The chemical problem at this site was its mixed surface. Aromatic and aliphatic side chains lay among acidic and basic ones, so a binder had to cover nonpolar patches without stranding charges away from water. The target was a bacterial Activator of Hsp90 ATPase homologue 1/2-like C-terminal domain-containing protein, and the binder was a helical minibinder of 65 residues. All structures were generated by modelling, and all binding effects were predicted from them rather than measured.

Target sequence: MYSTQVSRHVNAPRPAVYRALVDGDAIARWRVPEGMSSHVHEFDAREGGRFRVSLTYEAPGGGGTGKSAAHTDTYHGHFAKLVPNEQVVEVLEFESEDAALRGTMTMTTTLTDADGGTDVLVVHEGIPDAVPAADNETGTRMALENLARLVESESESGSGSGSGSGDGSGDGS

Starting binder sequence: GLERLLERLRSGAIRSEEEAIAERRAVLSASDDPVRDLRAVMRAVRETGSPTLEEAMEAYVRLLI

Folding the sequences together gives this model.
Amino acid sequence: MYSTQVSRHVNAPRPAVYRALVDGDAIARWRVPEGMSSHVHEFDAREGGRFRVSLTYEAPGGGGTGKSAAHTDTYHGHFAKLVPNEQVVEVLEFESEDAALRGTMTMTTTLTDADGGTDVLVVHEGIPDAVPAADNETGTRMALENLARLVESESESGSGSGSGSGDGSGDGS
Amino acid sequence: GLERLLERLRSGAIRSEEEAIAERRAVLSASDDPVRDLRAVMRAVRETGSPTLEEAMEAYVRLLI
Repeated sequence: MYSTQVSRHVNAPRPAVYRALVDGDAIARWRVPEGMSSHVHEFDAREGGRFRVSLTYEAPGGGGTGKSAAHTDTYHGHFAKLVPNEQVVEVLEFESEDAALRGTMTMTTTLTDADGGTDVLVVHEGIPDAVPAADNETGTRMALENLARLVESESESGSGSGSGSGDGSGDGS
Repeated sequence: GLERLLERLRSGAIRSEEEAIAERRAVLSASDDPVRDLRAVMRAVRETGSPTLEEAMEAYVRLLI
């Protein structure tokens, strides 16, 4: 088992970044590799609250593996620690038949004020040796790029200053 | 780097999953935009239609959380 550490600056205040870490709809938008879809089965964002998420990749050649959910990976876990606007600690594992990929991982996301925005630091511990470190780091970097785009886009493109984010989704069309 | 790996994937010069994984790892480690380069590599893998490379891609996706 090994650990990785990836950081990224996000041009948004800590409360906006923190909201995206603890909102299941946001998780489905940013914490998903390109070419996959995310389905959030459970996401109870409080200490001891549980989560379960499936990521599905459509294989080339049409229809995947036919009668089963082809290329779906599911993970589950719980929130071990939630410090508003500062830190999220998740304990999670893959639901895998491959013993080399089984085991509990801990993911610690820490938010720090930096230069008018937020520095996001992700420490991922307990990663199975079967996972190449460069792949895990690149995947975390990809997720943090998506997080930055989601949160920065909400602050710049449509909301503006003083526009509440609470019920802006009502229009639909 | 990336261009050489893409050419080898497209021409079928990659001889094993282990070789493909090692070359992808080297490309990503040297890249100034590893997410973009990963996308290019995965697209080339899908274009090969190779069952063994597709299986490697599936295992790779499991590792990106």

In the starting model, helix 2 of the binder lay by target P132 and D135, and helix 3 rested against target T138, R141 and M142. Helix 4 and the C-terminal tail reached the strands bearing target M36, Y57, D73 and F94. Each candidate carried one mutation and was compared with the working design, the best sequence up to that point. Mutations always refer to binder positions.

For the candidate carrying L64D, the predicted association with the target was disfavored relative to the starting design. L64, in the binder's tail, had rested on target P33 and G139, whereas the aspartate variant could not be placed reliably. A carboxylate is costly to desolvate, and neither neighbor offered a compensating charge, which may explain the result.

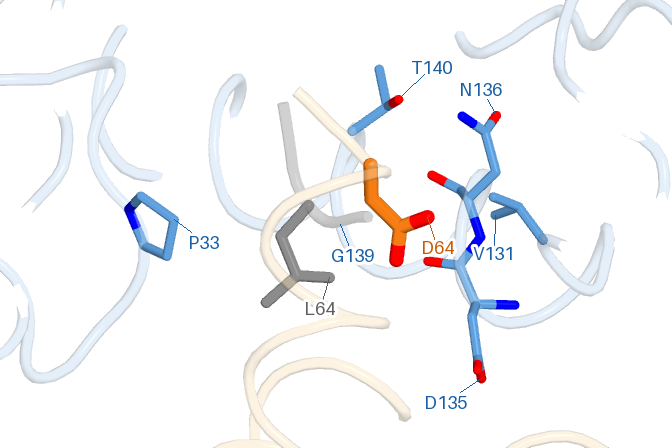
L64D near target P33, D135 and G139, with the old side chain in gray, the new one in orange and target residues in blue. Here and below, any dashes link polar atoms that lie close in one sampled model; the text follows the consensus of the predictions, so the two can differ.

With E58L adopted, the target was predicted to be held more tightly. In helix 4, the glutamate had only grazed target H71 and D73, while leucine settled against both. Binder I65 also gained contact with target L92 and a backbone hydrogen bond to target H124. Removing a negative charge from beside D73 plausibly helped. E58L was carried into the working design.

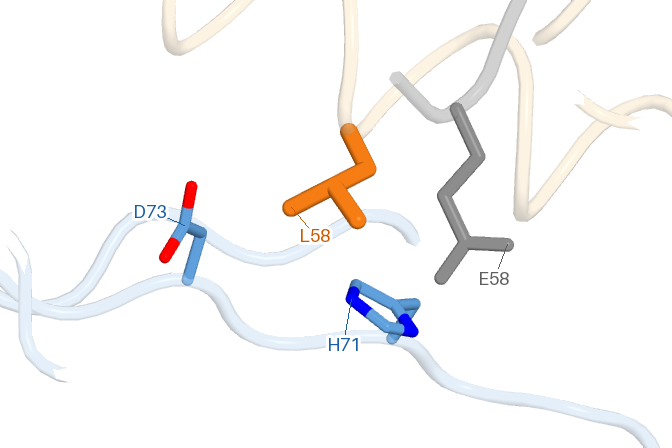
E58L beside target H71 and D73.

The M42K candidate, built from this working design, was predicted to be a much weaker binder. The helix 3 methionine had lain against target P33, E34 and M142, and no dependable binding mode emerged with lysine. Its compact charge may have been poorly accommodated against this partly nonpolar patch, despite the nearby target glutamate.

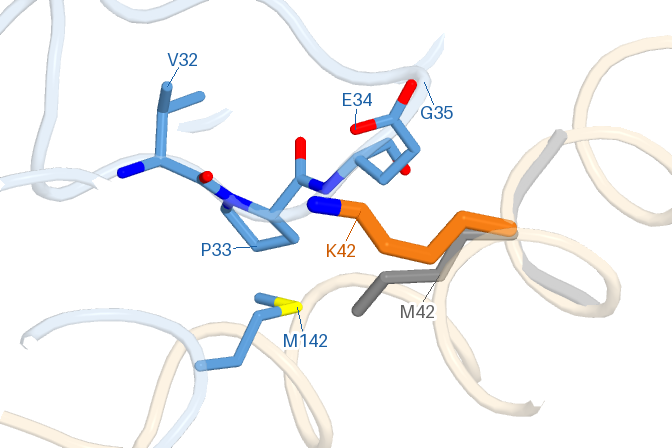
M42K, with the variant laid onto the earlier pose, near target P33, E34 and M142.

On the modelled evidence, L63S was a loss for binding. The tail leucine, which by then lay against target D135, gave way to a serine that only brushed target V131. The binder shifted, making hydrogen bonds from its E54 and E55 to target Y57 and H71, while its M42 left target P33 and E34. Serine was probably too small and polar to hold the tail in place.

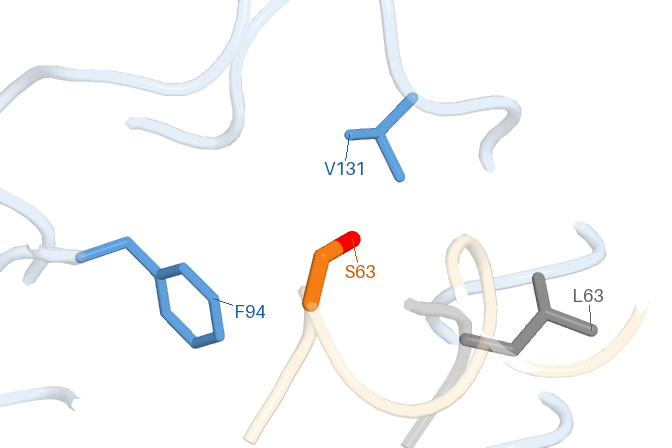
L63S, with the old binder laid onto the new pose, near target F94 and V131.

Following R62F, the binder was expected to bind less tightly. The arginine, at the end of helix 4, had extended to target F94 and L101, whereas phenylalanine lay against target P33, M36 and D73. The pose again moved, and binder R39 lost its contact with target M142. A rigid ring evidently did not reproduce the reach of arginine, and it offered no countercharge to D73.

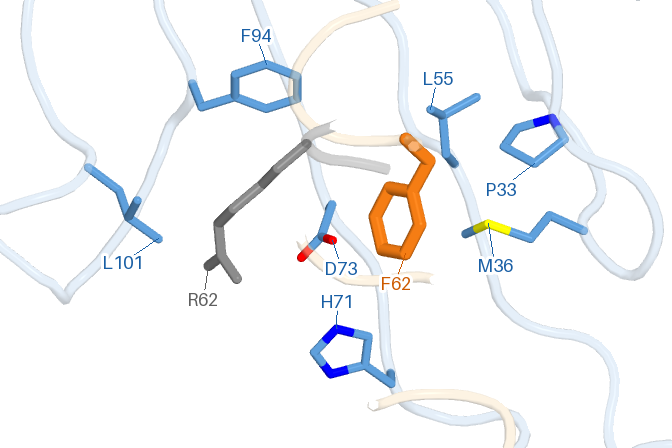
R62F among target P33, M36, D73, F94 and L101.

For the candidate carrying L64T, the computed association was on par with the working design. Leucine had covered target V32, P33, G139, M142 and A143, while threonine, in a shifted pose, touched target N136. New contacts from helix 4 to target Y57 and H71 may have offset the loss. Taken with L64D, this suggested that a smaller neutral residue was more acceptable here than an acid. L64 was retained.

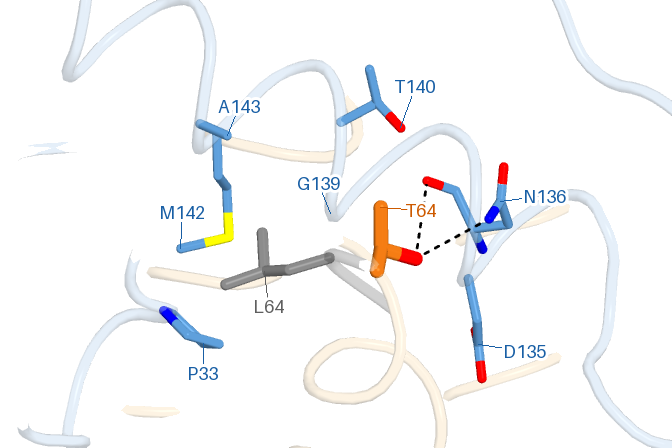
L64T near target P33, N136, G139 and M142.

With M42R adopted, a tighter hold on the target was predicted. Arginine gave up the methionine's contacts with target P33 and M142, but formed a salt bridge with target E34 and a hydrogen bond to its backbone. As the pose shifted, binder R43 released E34 and binder E55 engaged target Y57 and H71. Given the lysine result, positive charge alone was insufficient; the longer reach and multiple hydrogen-bond donors of arginine probably mattered. M42R joined E58L in the working design.

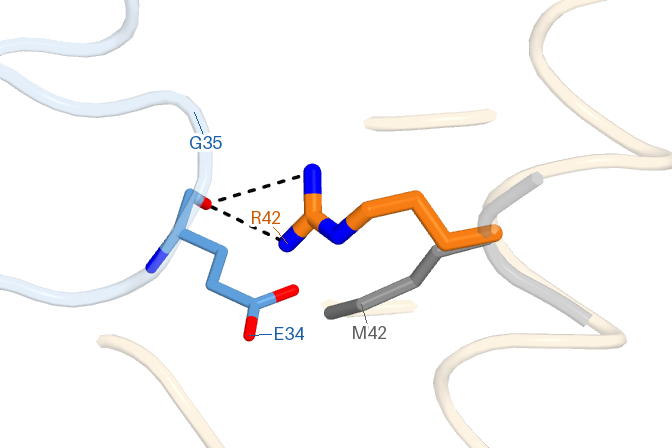
M42R, with the old binder laid onto the new pose, beside target E34 and G35.

The L58E candidate, a reversion made in this new background, was predicted to be the weaker binder. L58 had no persistent target contact in the shifted pose, whereas glutamate touched target M36 and Y57, although binder E55 lost its contact with Y57. The contacts did not readily explain the outcome. Both comparisons at position 58 nevertheless favored leucine, perhaps because it avoided placing a charge at the interface.

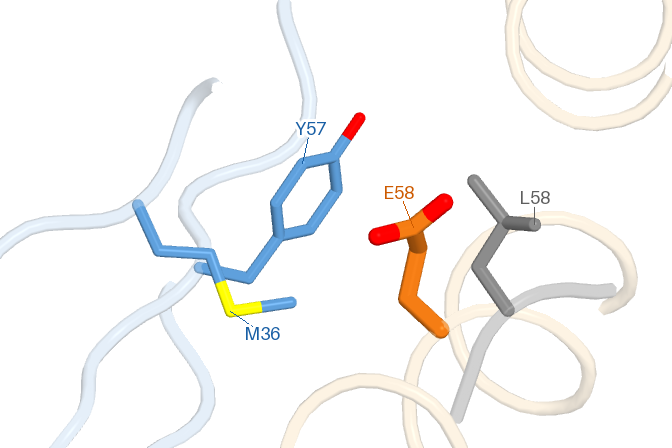
L58E beside target M36 and Y57.

In the calculations, R42Y amounted to a loss for binding. Tyrosine still lay against target E34 but made neither the salt bridge nor the backbone hydrogen bond. The binder moved, and its R43 resumed pairing with E34, apparently without making up the difference. This supported a role for the specific polar interactions of R42 beyond its bulk.

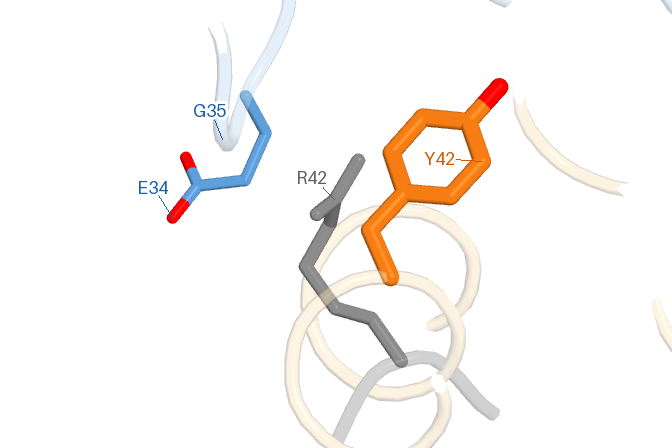
R42Y beside target E34 and G35.

Following L28F, the binder was expected to bind far less tightly. The helix 2 leucine had made only glancing contact with target A134, D135 and T138, and phenylalanine was similarly marginal against the latter two. So small a change in contacts did not account for the large effect. The ring may have disturbed the packing of the binder's own helices.

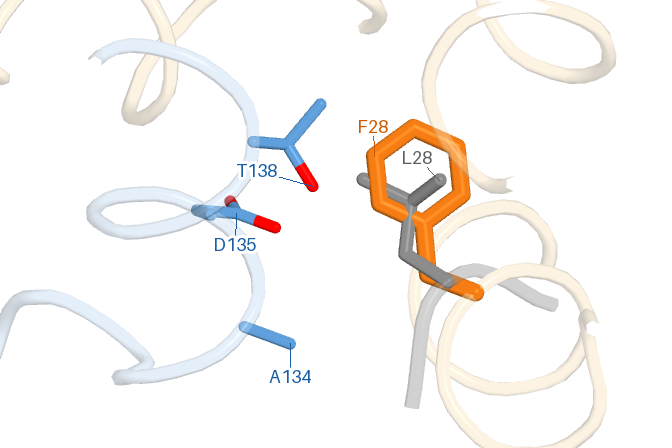
L28F near target A134, D135 and T138.

For the candidate carrying V61N, the predicted association was strongly disfavored. V61, in helix 4, had rested against target D135, and the asparagine variant had no well-defined placement. Although similar in size to valine, asparagine has an amide that needs hydrogen-bond partners and is less suited to a helix. Either property could have contributed.

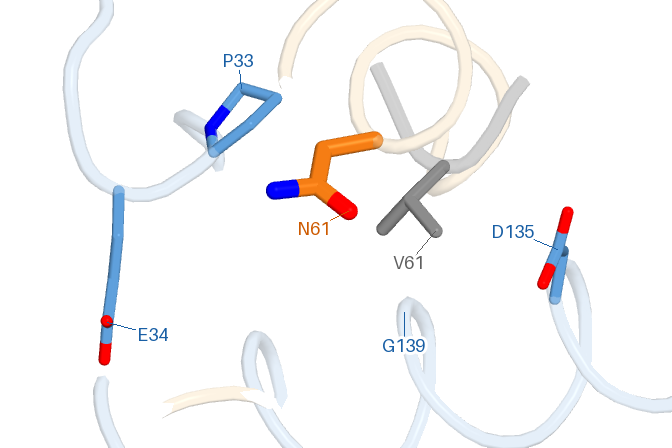
V61N near target P33, D135 and G139.

With L63S introduced again, now alongside R42, the target was predicted to be held much more weakly. In this background the leucine lay against target F94, and the serine variant yielded no trustworthy pose. The penalty exceeded the earlier one, consistent with the tail having come to depend on a hydrophobic contact with the aromatic ring.

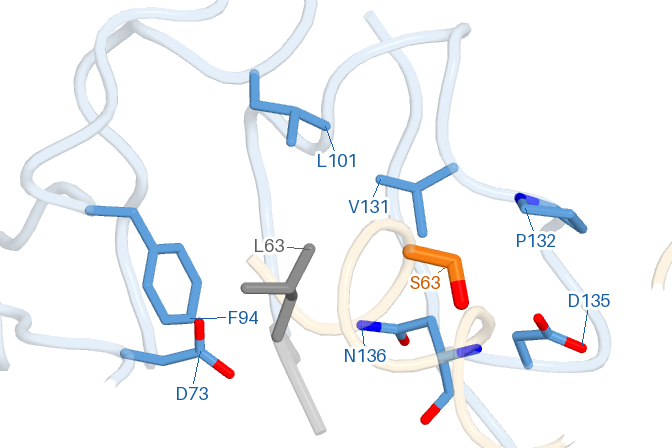
L63S, with the variant laid onto the earlier pose, near target F94, L101 and V131.

The E54D candidate was predicted to be a stronger binder than the working design. Both acids, early in helix 4, lay against target Y57 and hydrogen-bonded to it. The differences arose elsewhere: the backbone of binder P51 gained a hydrogen bond to Y57, binder R62 gained one to the backbone of target H71, and binder L38 left target T138. The shorter side chain may have let the helix seat more closely. E54D was carried forward.

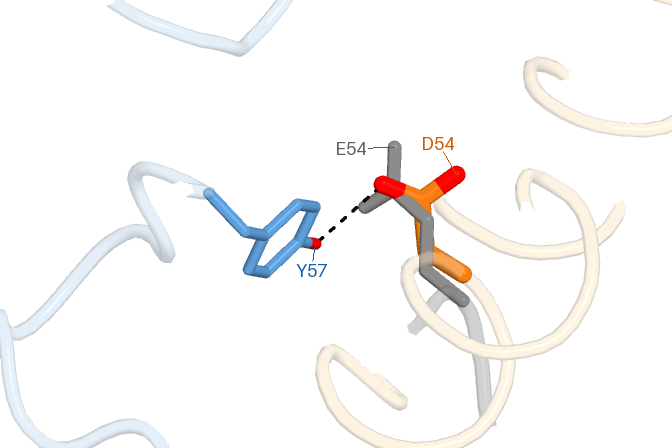
E54D beside target Y57.

As modelled, M57A was a large loss for binding. Neither the methionine nor the alanine at this helix 4 position touched the target consistently, so direct contacts offered no explanation. Methionine may instead have supported the binder's own core, where truncation would leave a cavity and loosen the helix.

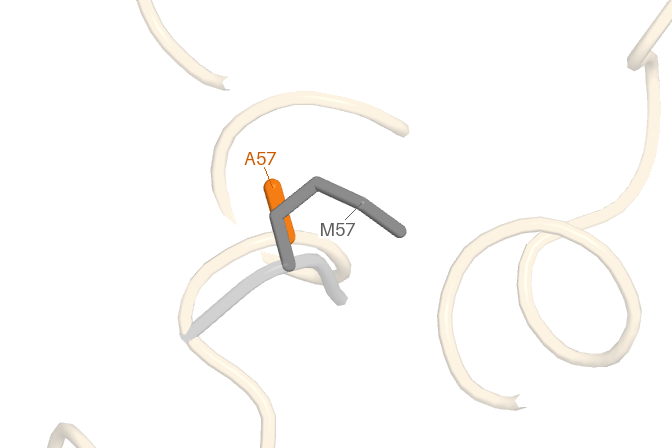
M57A, with no target residue close enough to be drawn.

Following R62Y, the binder was expected to bind less tightly. By this stage the arginine lay against target M36, hydrogen-bonded to the backbone of target H71 and formed a salt bridge with target D73. Tyrosine touched target P33 and hydrogen-bonded to D73, while binder L63 lost contact with target L101. As with phenylalanine, a neutral ring appeared a poor substitute for a long, flexible cation.

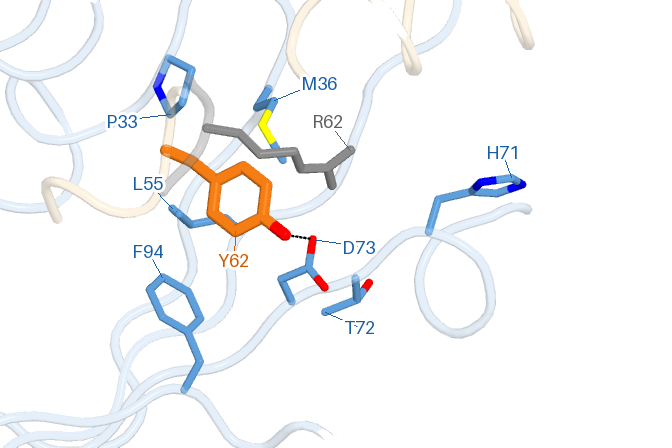
R62Y among target P33, M36, H71 and D73.

For the candidate carrying V61L, the computed association was disfavored relative to the working design. Leucine kept the valine's contact with target D135 and extended to target P33 and G139. Broader contact thus brought no predicted benefit, possibly because the extra bulk interfered with the seating of helix 4.

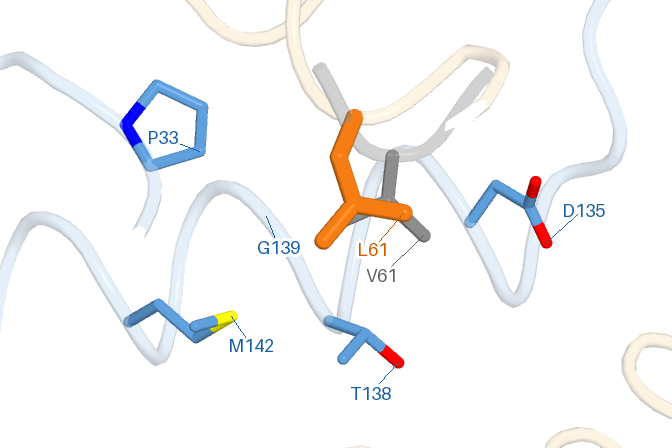
V61L near target P33, D135 and G139.

With V61H adopted, a far weaker hold on the target was predicted. Histidine lay against target D73 and F94 instead of D135. Binder Y60 lost contact with target V131, and binder R62 lost its hydrogen bond to the backbone of target H71. Across the substitutions at position 61, added nonpolar bulk appeared unfavorable and polarity more so.

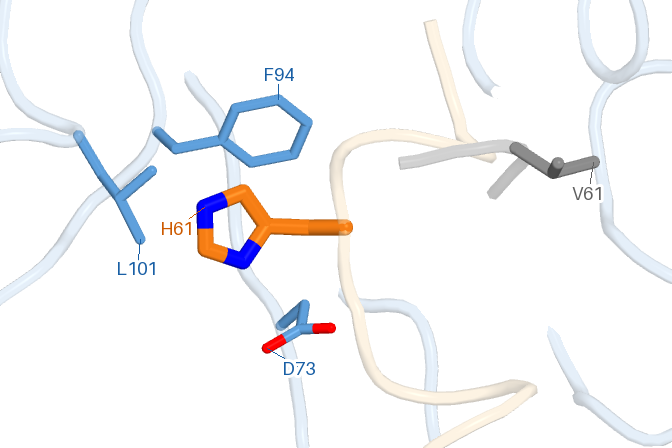
V61H, with the old binder laid onto the new pose, near target D73, F94 and L101.

The D54V candidate was predicted to be much the weaker binder. Aspartate had contacted and hydrogen-bonded to target Y57, and the valine variant could not be positioned with confidence. Valine cannot accept a side-chain hydrogen bond, as both acids could, and its branching is less favorable in a helix. Loss of this polar anchor was a likely cause.

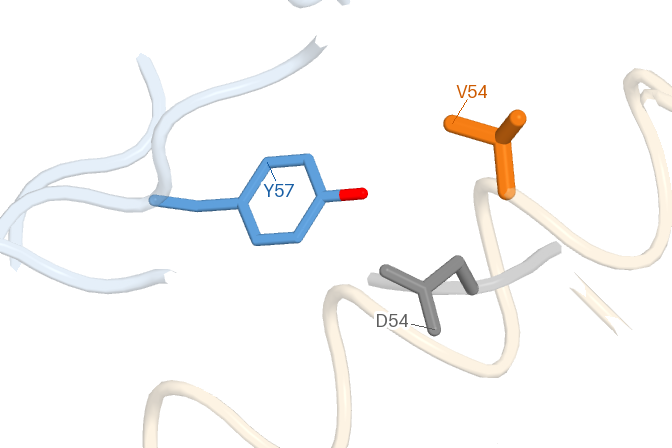
D54V, with the variant laid onto the earlier pose, beside target Y57.

The best design overall was therefore M42R+E54D+E58L. It was predicted to bind far better than the starting design, and its interface was modelled with confidence.

Final binder sequence: GLERLLERLRSGAIRSEEEAIAERRAVLSASDDPVRDLRAVRRAVRETGSPTLDEAMLAYVRLLI

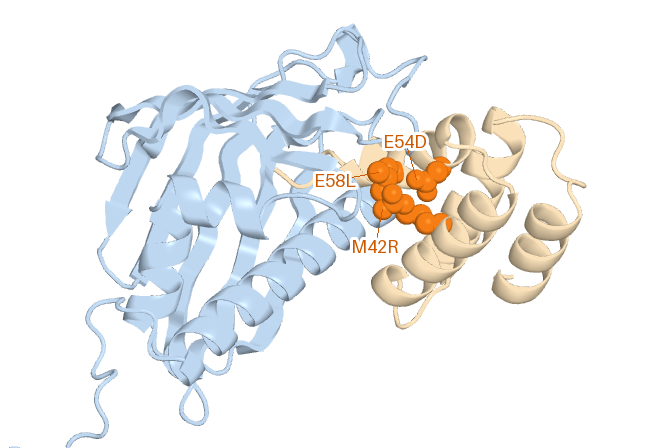
The final complex, with the target in pale blue, the binder in pale orange and the side chains that differ from the start as orange spheres.

Taken together, the predictions favored a binder with precisely placed polar anchors and well-fitted aliphatic residues. Binder position 42 favored arginine, which in the final model hydrogen-bonded to the backbone of target E34. Position 54 favored a short acid directed at target Y57, and position 62 an arginine reaching target H71 and D73. Leucine was preferred at position 58, finally resting on target M36 and Y57, and at position 63, against target F94 and L101. Position 61 favored the compact valine beside target D135, while position 64 accepted leucine or threonine. Binder L28 and M57 were best retained, possibly to support the fold. The final model also paired binder R24 with target D135 and binder R39 with target E34 and E145, although these positions were never varied.

The predictions argued against acids at binder positions 58 and 64, aromatic rings at 28, 42 and 62, and lysine at 42. They also disfavored larger or polar residues at 61, truncation at 57 or 63, and removal of the hydrogen-bond acceptor at 54.